The starting design was an antibody Fv that sat against an ASCH domain-containing protein from Bacillales, with CDR-L1 supplying much of the contact. Every structure and binding outcome described here was computed, and none was measured.

Target sequence: MEHKMRLYDKPFQLMLAGTKTVEIRLNDEKRQAVQNGDTIQFTNLENADQSFKVEVLERVQFDSFQELLKYYDNEEIGVPEDYQLSQKLAEIYQIYSQAEELEYGAVSFRVKRIE

Starting design: VH: EVQLVESGGGLVQPGGSLRLSCAASGFIFEKFKMNWVRQAPGKGLEWVGEILPKKLGSTTHYAESVKGRFTISRDDSKNSLYLQMNSLKTEDTAVYYCARRPPYYDDYDDEDEDEQPWGQGTTVTVSS VL: DIVMTQTPLSLSVTPGQPASISCKSSQSYLWLSDRMPINWVLQKPGQSPQRLIYEIFFRTSGVPDRFSGSGSGTDFTLKISRVEAEDVGVYYCMQEGAISTFGQGTKLEIK

Predicted structure:
Amino acid sequence: MEHKMRLYDKPFQLMLAGTKTVEIRLNDEKRQAVQNGDTIQFTNLENADQSFKVEVLERVQFDSFQELLKYYDNEEIGVPEDYQLSQKLAEIYQIYSQAEELEYGAVSFRVKRIE
Amino acid sequence: EVQLVESGGGLVQPGGSLRLSCAASGFIFEKFKMNWVRQAPGKGLEWVGEILPKKLGSTTHYAESVKGRFTISRDDSKNSLYLQMNSLKTEDTAVYYCARRPPYYDDYDDEDEDEQPWGQGTTVTVSS
Amino acid sequence: DIVMTQTPLSLSVTPGQPASISCKSSQSYLWLSDRMPINWVLQKPGQSPQRLIYEIFFRTSGVPDRFSGSGSGTDFTLKISRVEAEDVGVYYCMQEGAISTFGQGTKLEIK
């Protein structure tokens, strides 16, 4: 099944290059529909003409973003190597509330570009 | 078409109470987070607080300036948002707007993005 | 709380000339967000606010294409390619993530 998601330019370019291999989201109803073997088309939020597709290799669910972030290296998730856990959580919690995290949990998708 | 109509504003003395209402139509109200935003005379826009959908426990958050005095609630069966204001101060004098938030951060469709999220406002004056 | 800082706080523009308004956020939306909840709002004299731009770049339906948004990280810009008399009002940037916060506003006037 094919799904559509968006990325800012920096994580977009890292995933396109194959350096970022793990995407992180709130495990909301739309993310719950994403299964191993599915396709995601990512569109660049900053340049809407740019897109690429990936295959979902492994879906992993977590109770919290903190557990998810401790599970992955910074390179895998596409953040600078010197980013601390508190900085990563600060970016996430600007978008998602703790109530949303408690209701849905967090999810990761390990992906591979398929052209 | 999305419509948000605030009501319940008026003149009230300091220390008094007032309840504002926002009647929503043209969208599935229970799907959306809702904001209250105010604007004091001659000042900019100030966020007052939010309420999440019933699915997320109708959890509320407030600006520090109103915390403990204001209570936001919703009645999804009536498509209505409320602001209960207690212990009013002269600083609370403002036009109060209700505003619609996106239902989920990347869950809304193009039609939701084509609609204005603001009501028309109701005026609260707190003076002796 | 995220602070949104606008510059300038006022503009006086001759009709037909361009205008540019900057907004800086106290926090970056660069690496881990799946959206960038930066909006531009116009309040015309005597009216309620109206949204011009959402997600940094996208015009709300009915907004003329002389309005454009740009930015990344902490720096965001609203541009008006040719200011018209109807563009008079106060422009706010806002972030609409977990909570909402507004810039101070930029008053645009016509000379």

Numbering runs sequentially along each chain, and residues without a VH or VL label belong to the target. VL Trp31 and VL Leu32 lay against a largely hydrophobic patch including Ile24, Val79, Tyr83 and Ile92. VH Asp106 and VH Asp107 formed salt bridges with a basic cluster of Arg25, Lys30 and Arg31, while VH Lys33 and VH Lys55 paired with Glu100 and Glu29. Each mutant was made from, and compared with, the best design so far, called the baseline.

The first mutant combined VH Y104H with VL L30D, W31E and F57P, and was predicted to bind far worse. It could not be placed reliably on the target. Exchanging the large VL Trp31 ring for a carboxylate near Glu91 was a plausible cause, although the other mutations may have contributed.

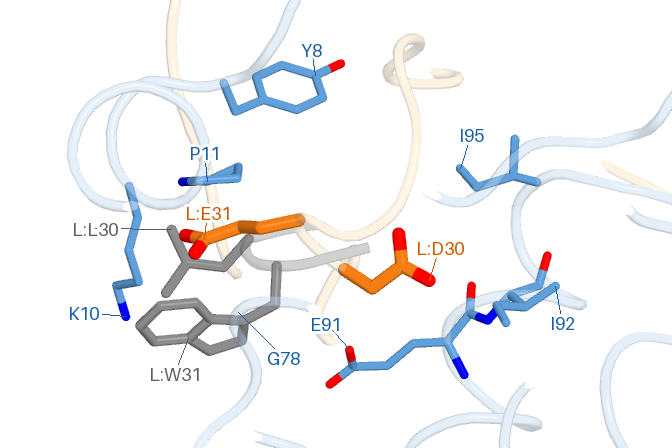
VL W31E and L30D near Lys10 and Glu91, with old side chains in gray, new ones in orange and target residues in blue. Only one of the repeated predictions is pictured each time, with dashes for its possible hydrogen bonds; a bond that most other predictions lack is treated as absent in the text.

VL D34Y left predicted binding essentially unchanged. The aspartate had formed a salt bridge with Arg25 and a hydrogen bond to Tyr96. Tyrosine lost both but added packing against Glu23 and Ile24 and a hydrogen bond to the Ile24 backbone, apparently an even trade. It was not kept.

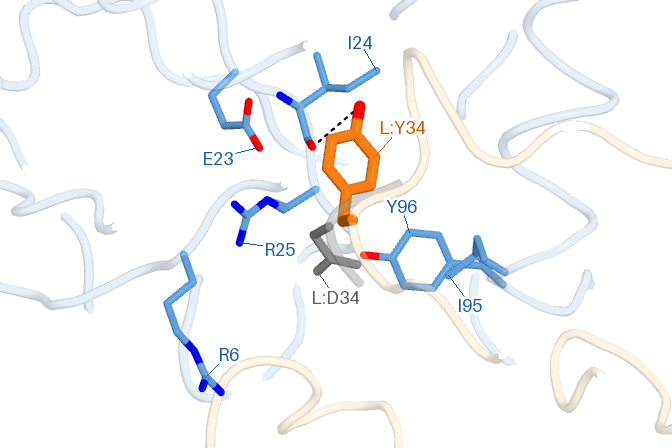
VL D34Y beside Glu23, Ile24, Arg25 and Tyr96.

VH Y105E with VL M36D and F57L reduced predicted binding. The new glutamate sat near Asp28, where like charges may have repelled. VL Asp36 touched Leu45 but lacked the methionine's packing and backbone hydrogen bond with Tyr8, while VL Leu57 stayed against Leu45.

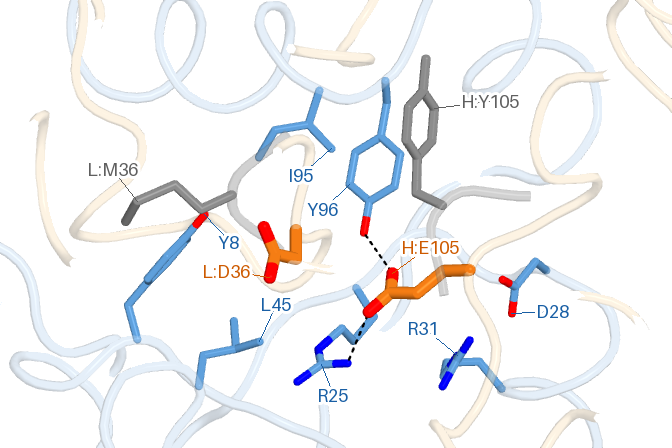
VH Y105E and VL M36D with Tyr8, Asp28 and Leu45.

VH T59A was predicted to be tolerated, without a gain, and the baseline stood. Threonine and alanine both only grazed Ala99, so there was probably little to lose.

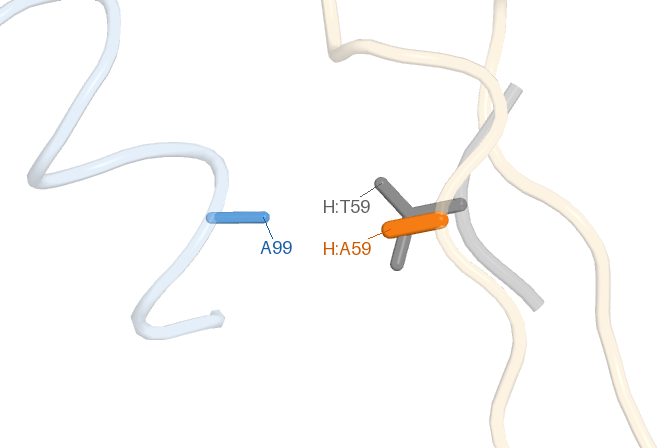
VH T59A next to Ala99.

VL A98V improved predicted binding and became the baseline. This CDR-L3 position kept its main-chain hydrogen bond with Gln94, and the larger, branched side chain now reached Ser97. Elsewhere, VH Thr59 settled against Ala99 and VH Tyr105 against Arg6, although VL Ser33 left Ile95. The benefit probably came from adding packing while preserving a backbone bond.

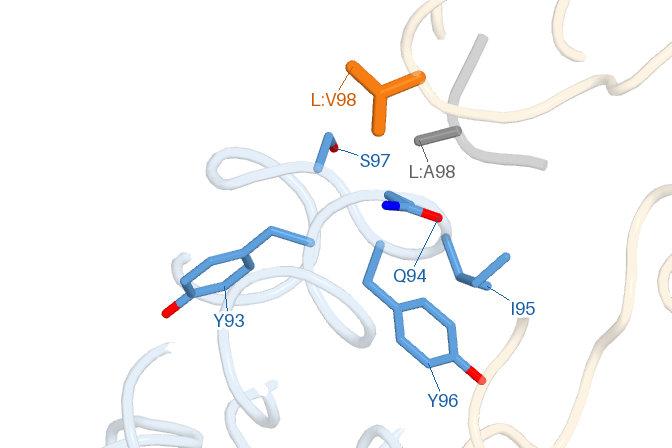
VL A98V alongside Gln94 and Ser97.

A mutant carrying VH K55N and Y104I with VL Y29D and M36V was predicted to bind worse. The short, neutral VH Asn55 lost the lysine's salt bridge to Glu29 and most of its contact with target Glu103 and Tyr104. VL Asp29 no longer rested on Ile95, and VL Val36 kept only the backbone bond to Tyr8. Any of these losses could have mattered.

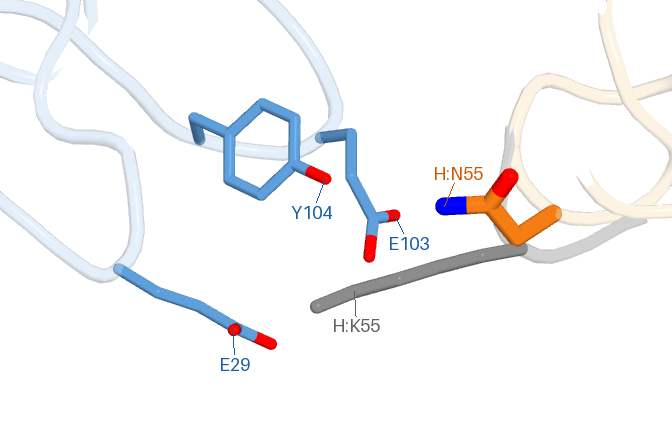
VH K55N facing target Glu29, Glu103 and Tyr104.

Together, VH Y104E and Y105F and VL P37Y were expected to reduce affinity. VH Glu104 brought negative charge close to Glu100, and VL Tyr37 gave up the proline's packing on Ile95. VH Asp106 also lost its salt bridge with Arg25, suggesting that the disturbance spread along CDR-H3.

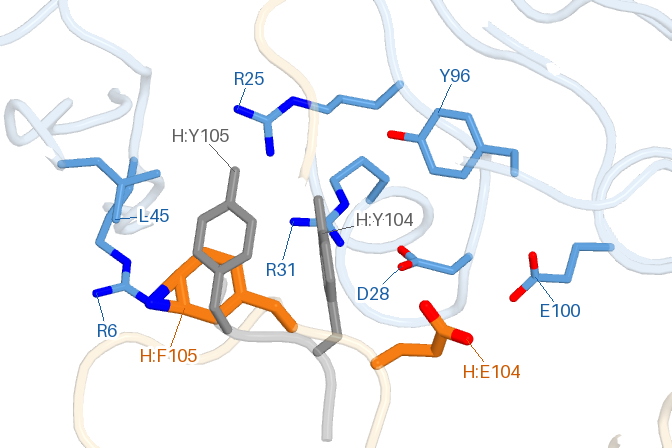
VH Y105F and Y104E among Arg6, Arg25 and Glu100.

With VH P53I and Y108D plus VL W31Y and R35K, predicted binding was about the same, and none was carried forward. VL Tyr31 covered Lys10, Val79, Pro80 and Tyr83 as tryptophan had, and VL Lys35 still met Ile95, so these conservative exchanges seemed to preserve the fit. VH position 53 stayed out of steady contact, while VH Asp108 loosened a contact with Lys4.

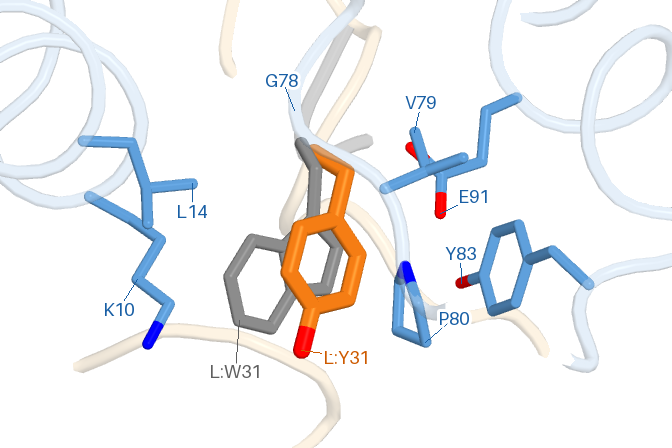
VL W31Y against Lys10, Val79, Pro80 and Tyr83.

VH Y105W with VL Q27L, R35S and F58M was predicted to be damaging. VH Tyr105 and VL Phe58 had both leaned on Arg6 and Leu45, and neither replacement did. VL Leu27 could not reproduce the glutamine's hydrogen bond to Gln94. VL Ser35 touched Tyr8 instead of Ile95, which also lost contact with VL Tyr29 and VL Pro37.

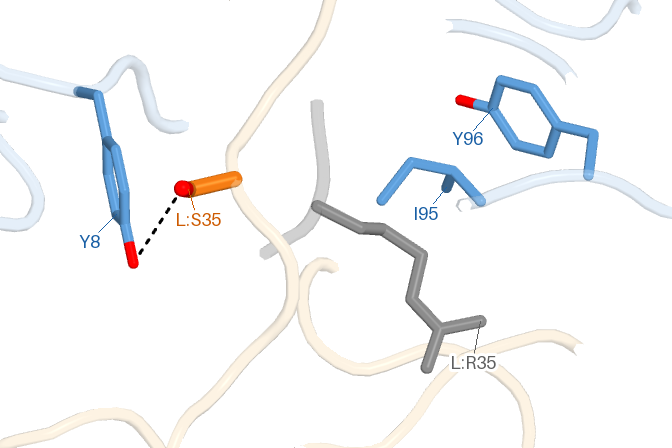
VL R35S with Tyr8, Ile95 and Tyr96.

VH I28T and Y105L with VL D34S were predicted to be advantageous, and all entered the baseline. VH Leu105 retained nonpolar contact with Leu45 and made a backbone hydrogen bond to Arg6, while VH Thr28 had no steady partner. VL Ser34 surrendered the bonds to Arg25 and Tyr96, but VL Arg35 now reached Tyr96 and VL Glu55 bonded to Tyr8. VH Asp107 lost its pairing with Lys30 and approached Asp28, so the contacts explained the gain only in part.

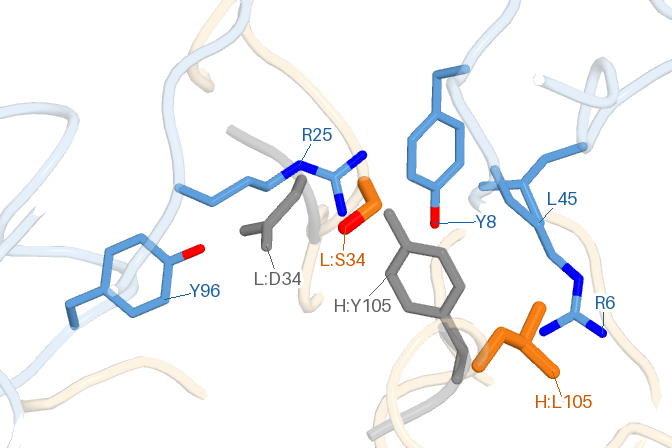
VL D34S and VH Y105L near Arg6, Arg25, Leu45 and Tyr96.

The next mutant, VH E111P with VL L32I, R35V and I56V, was predicted to bind better and was adopted. VL Ile32 rested on Ile92, where leucine had touched Ile24, Ile77 and Val79, and VL Val35 kept Ile95 but not Tyr96. The other mutated positions made no steady contact. The gain may have been indirect: VH Tyr104 reached Ile95, and VH Asp106 added a salt bridge with Arg6 and a backbone hydrogen bond to Arg31.

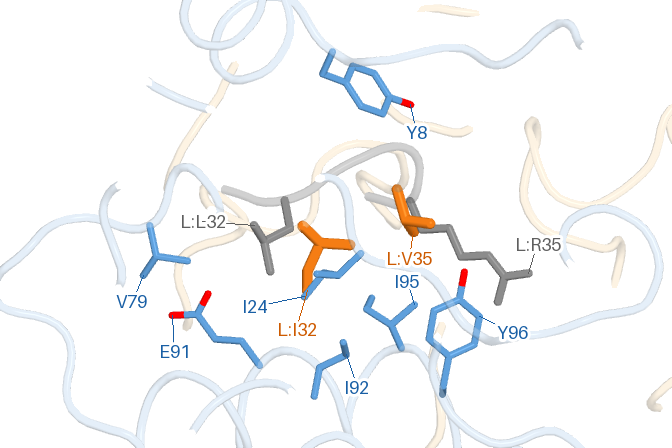
VL L32I and R35V among Ile24, Val79, Ile92 and Ile95.

Predicted binding fell sharply with VH K33H and VL W31H, V35F and E55N. In the baseline, VL Trp31 now spanned Ile24, Val79, Tyr83, Lys88, Glu91 and Ile92, whereas the smaller histidine met only Lys10 and Pro80. VH His33 lost the salt bridge to Glu100, and VL Asn55 the hydrogen bonds to Tyr8. VL Phe35 still touched Ile95, which pointed to the other mutations as likelier causes.

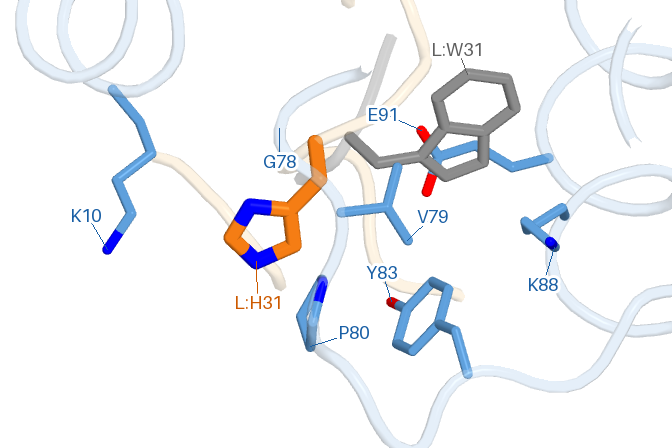
VL W31H near Lys10, Val79, Pro80 and Tyr83.

The combination of VH T59F and D106E with VL S33W was predicted to bind worse. VH Glu106 kept the charge but lost the Lys30 salt bridge and Met5 packing, while VH Phe59 remained on Ala99. VL Trp33 gave up the serine's hydrogen bonds to Tyr8 and Glu23 and occupied the hydrophobic patch, with VL Trp31 moving toward Tyr8 and Lys10. Its extensive new packing thus seemed to come at a neighbor's expense.

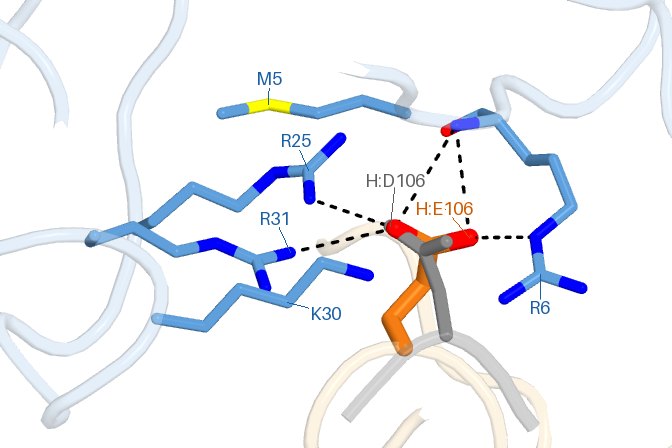
VH D106E with Met5, Arg6, Arg25, Lys30 and Arg31.

VH D106Y, on its own, was expected to reduce affinity greatly. Aspartate had formed salt bridges with Arg6, Arg25, Lys30 and Arg31, whereas the bulky, neutral tyrosine found no lasting contact. VH Lys55 also lost its pairing with Glu29. This single mutation gave the clearest evidence that the basic cluster favored a carboxylate here.

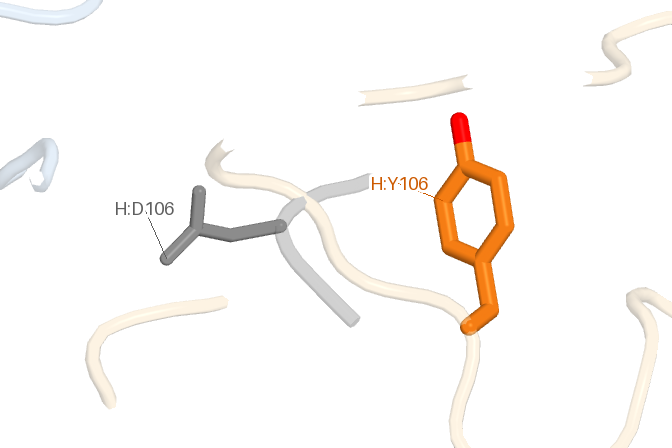
VH D106Y, with the old binder laid onto the new pose and no target residue close enough to draw.

VH L56S with VL W31R, S34I and V35M was predicted to be severely damaging. VL Arg31 left the hydrophobic patch for Tyr8, plausibly because a charged side chain suited that surface poorly. VL Ser33 lost its main-chain bond with Tyr8, and VL Met35 only brushed Ile95. New packing by VL Ile34 on Ile92, Ile95 and Tyr96, and hydrogen bonds from VH Ser56 to Glu103, evidently did not compensate.

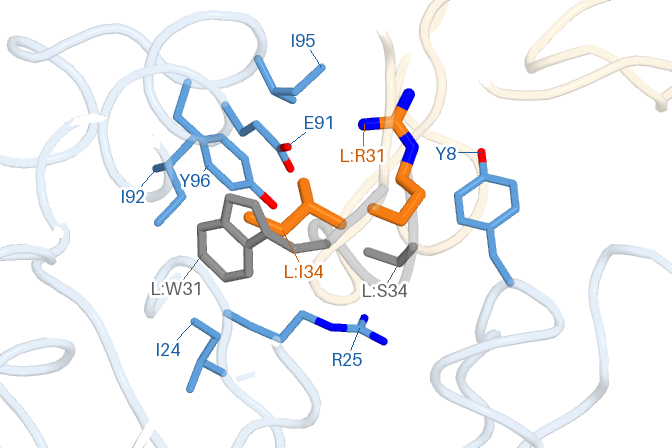
VL W31R and S34I with Tyr8, Ile92, Ile95 and Tyr96.

For VH Y108I with VL L30D, V35P and F58Y, predicted binding was reduced. VL Asp30 gained a salt bridge to Lys10, and VL Tyr58 a hydrogen bond to the Leu45 backbone. However, VL Pro35 scarcely reached Ile95, and VH Asp106 lost contacts with Arg6, Lys30 and Arg31, which may have outweighed the additions.

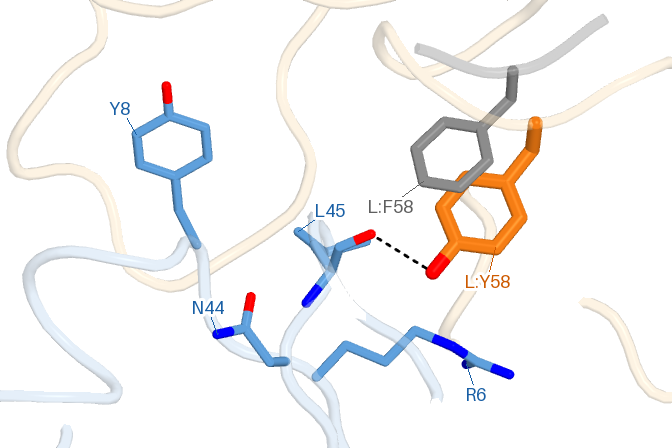
VL F58Y beside Asn44 and Leu45.

VH Y104G and L105P with VL S34N gave a mutant predicted to bind far worse. Glycine removed the ring that had lain on Ile95 and Tyr96, and proline took over that surface, abandoning Arg6 and Leu45. VL Asn34 met Arg25, but the pose shifted and VH Asp106 lost its hold on Arg6. Flexible glycine beside constrained proline probably reshaped CDR-H3.

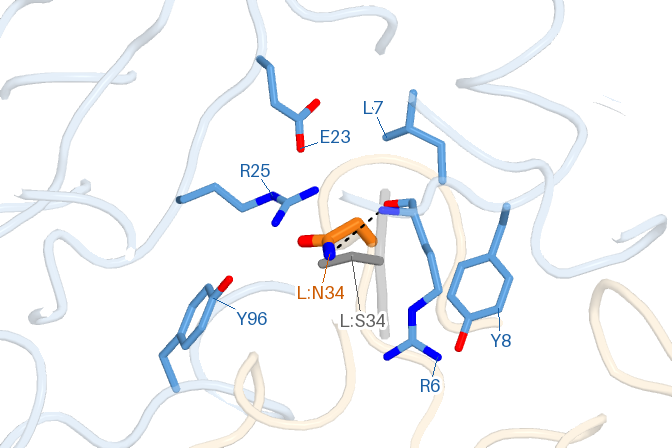
VL S34N near Arg6, Tyr8 and Arg25.

The best design therefore carried VH I28T, Y105L and E111P with VL L32I, D34S, R35V, I56V and A98V. It was predicted to bind far better than the starting design, with a confidently modelled interface.

Final design: VH: EVQLVESGGGLVQPGGSLRLSCAASGFTFEKFKMNWVRQAPGKGLEWVGEILPKKLGSTTHYAESVKGRFTISRDDSKNSLYLQMNSLKTEDTAVYYCARRPPYLDDYDDPDEDEQPWGQGTTVTVSS VL: DIVMTQTPLSLSVTPGQPASISCKSSQSYLWISSVMPINWVLQKPGQSPQRLIYEVFFRTSGVPDRFSGSGSGTDFTLKISRVEAEDVGVYYCMQEGVISTFGQGTKLEIK

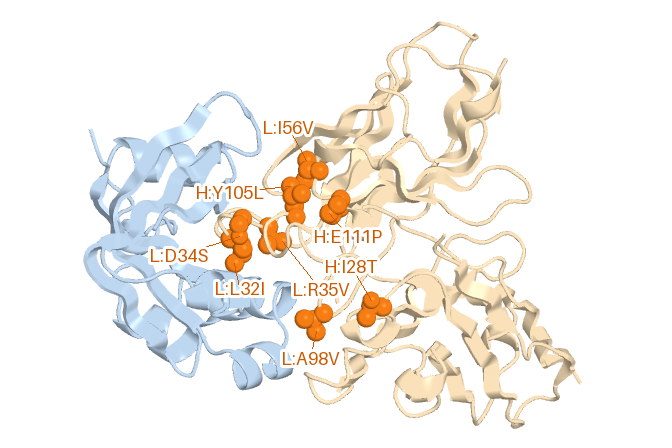
The whole final complex, with the target in pale blue, the binder in pale orange and side chains that differ from the start as orange spheres.

Against this target, the predictions favored an aspartate at VH 106 facing Arg6, Arg25, Lys30 and Arg31, and a large aromatic at VL 31 on the patch around Val79 and Tyr83. Around these anchors, they favored aliphatic side chains: valine at VL 98 against Ser97 and, though tested only in combinations, leucine at VH 105, isoleucine at VL 32 and valine at VL 35. The preferred design also had serines at VL 33 and 34, VH Tyr104 on Ile95 and Tyr96, VL Glu55 bonded to Tyr8, and lysines at VH 33 and 55 opposite Glu100 and Glu29. The predictions argued against new acidic residues near Asp28 or Glu100, charged or smaller polar residues at VL 31, glycine and proline together at VH 104 and 105, and new contacts gained by unsettling either anchor.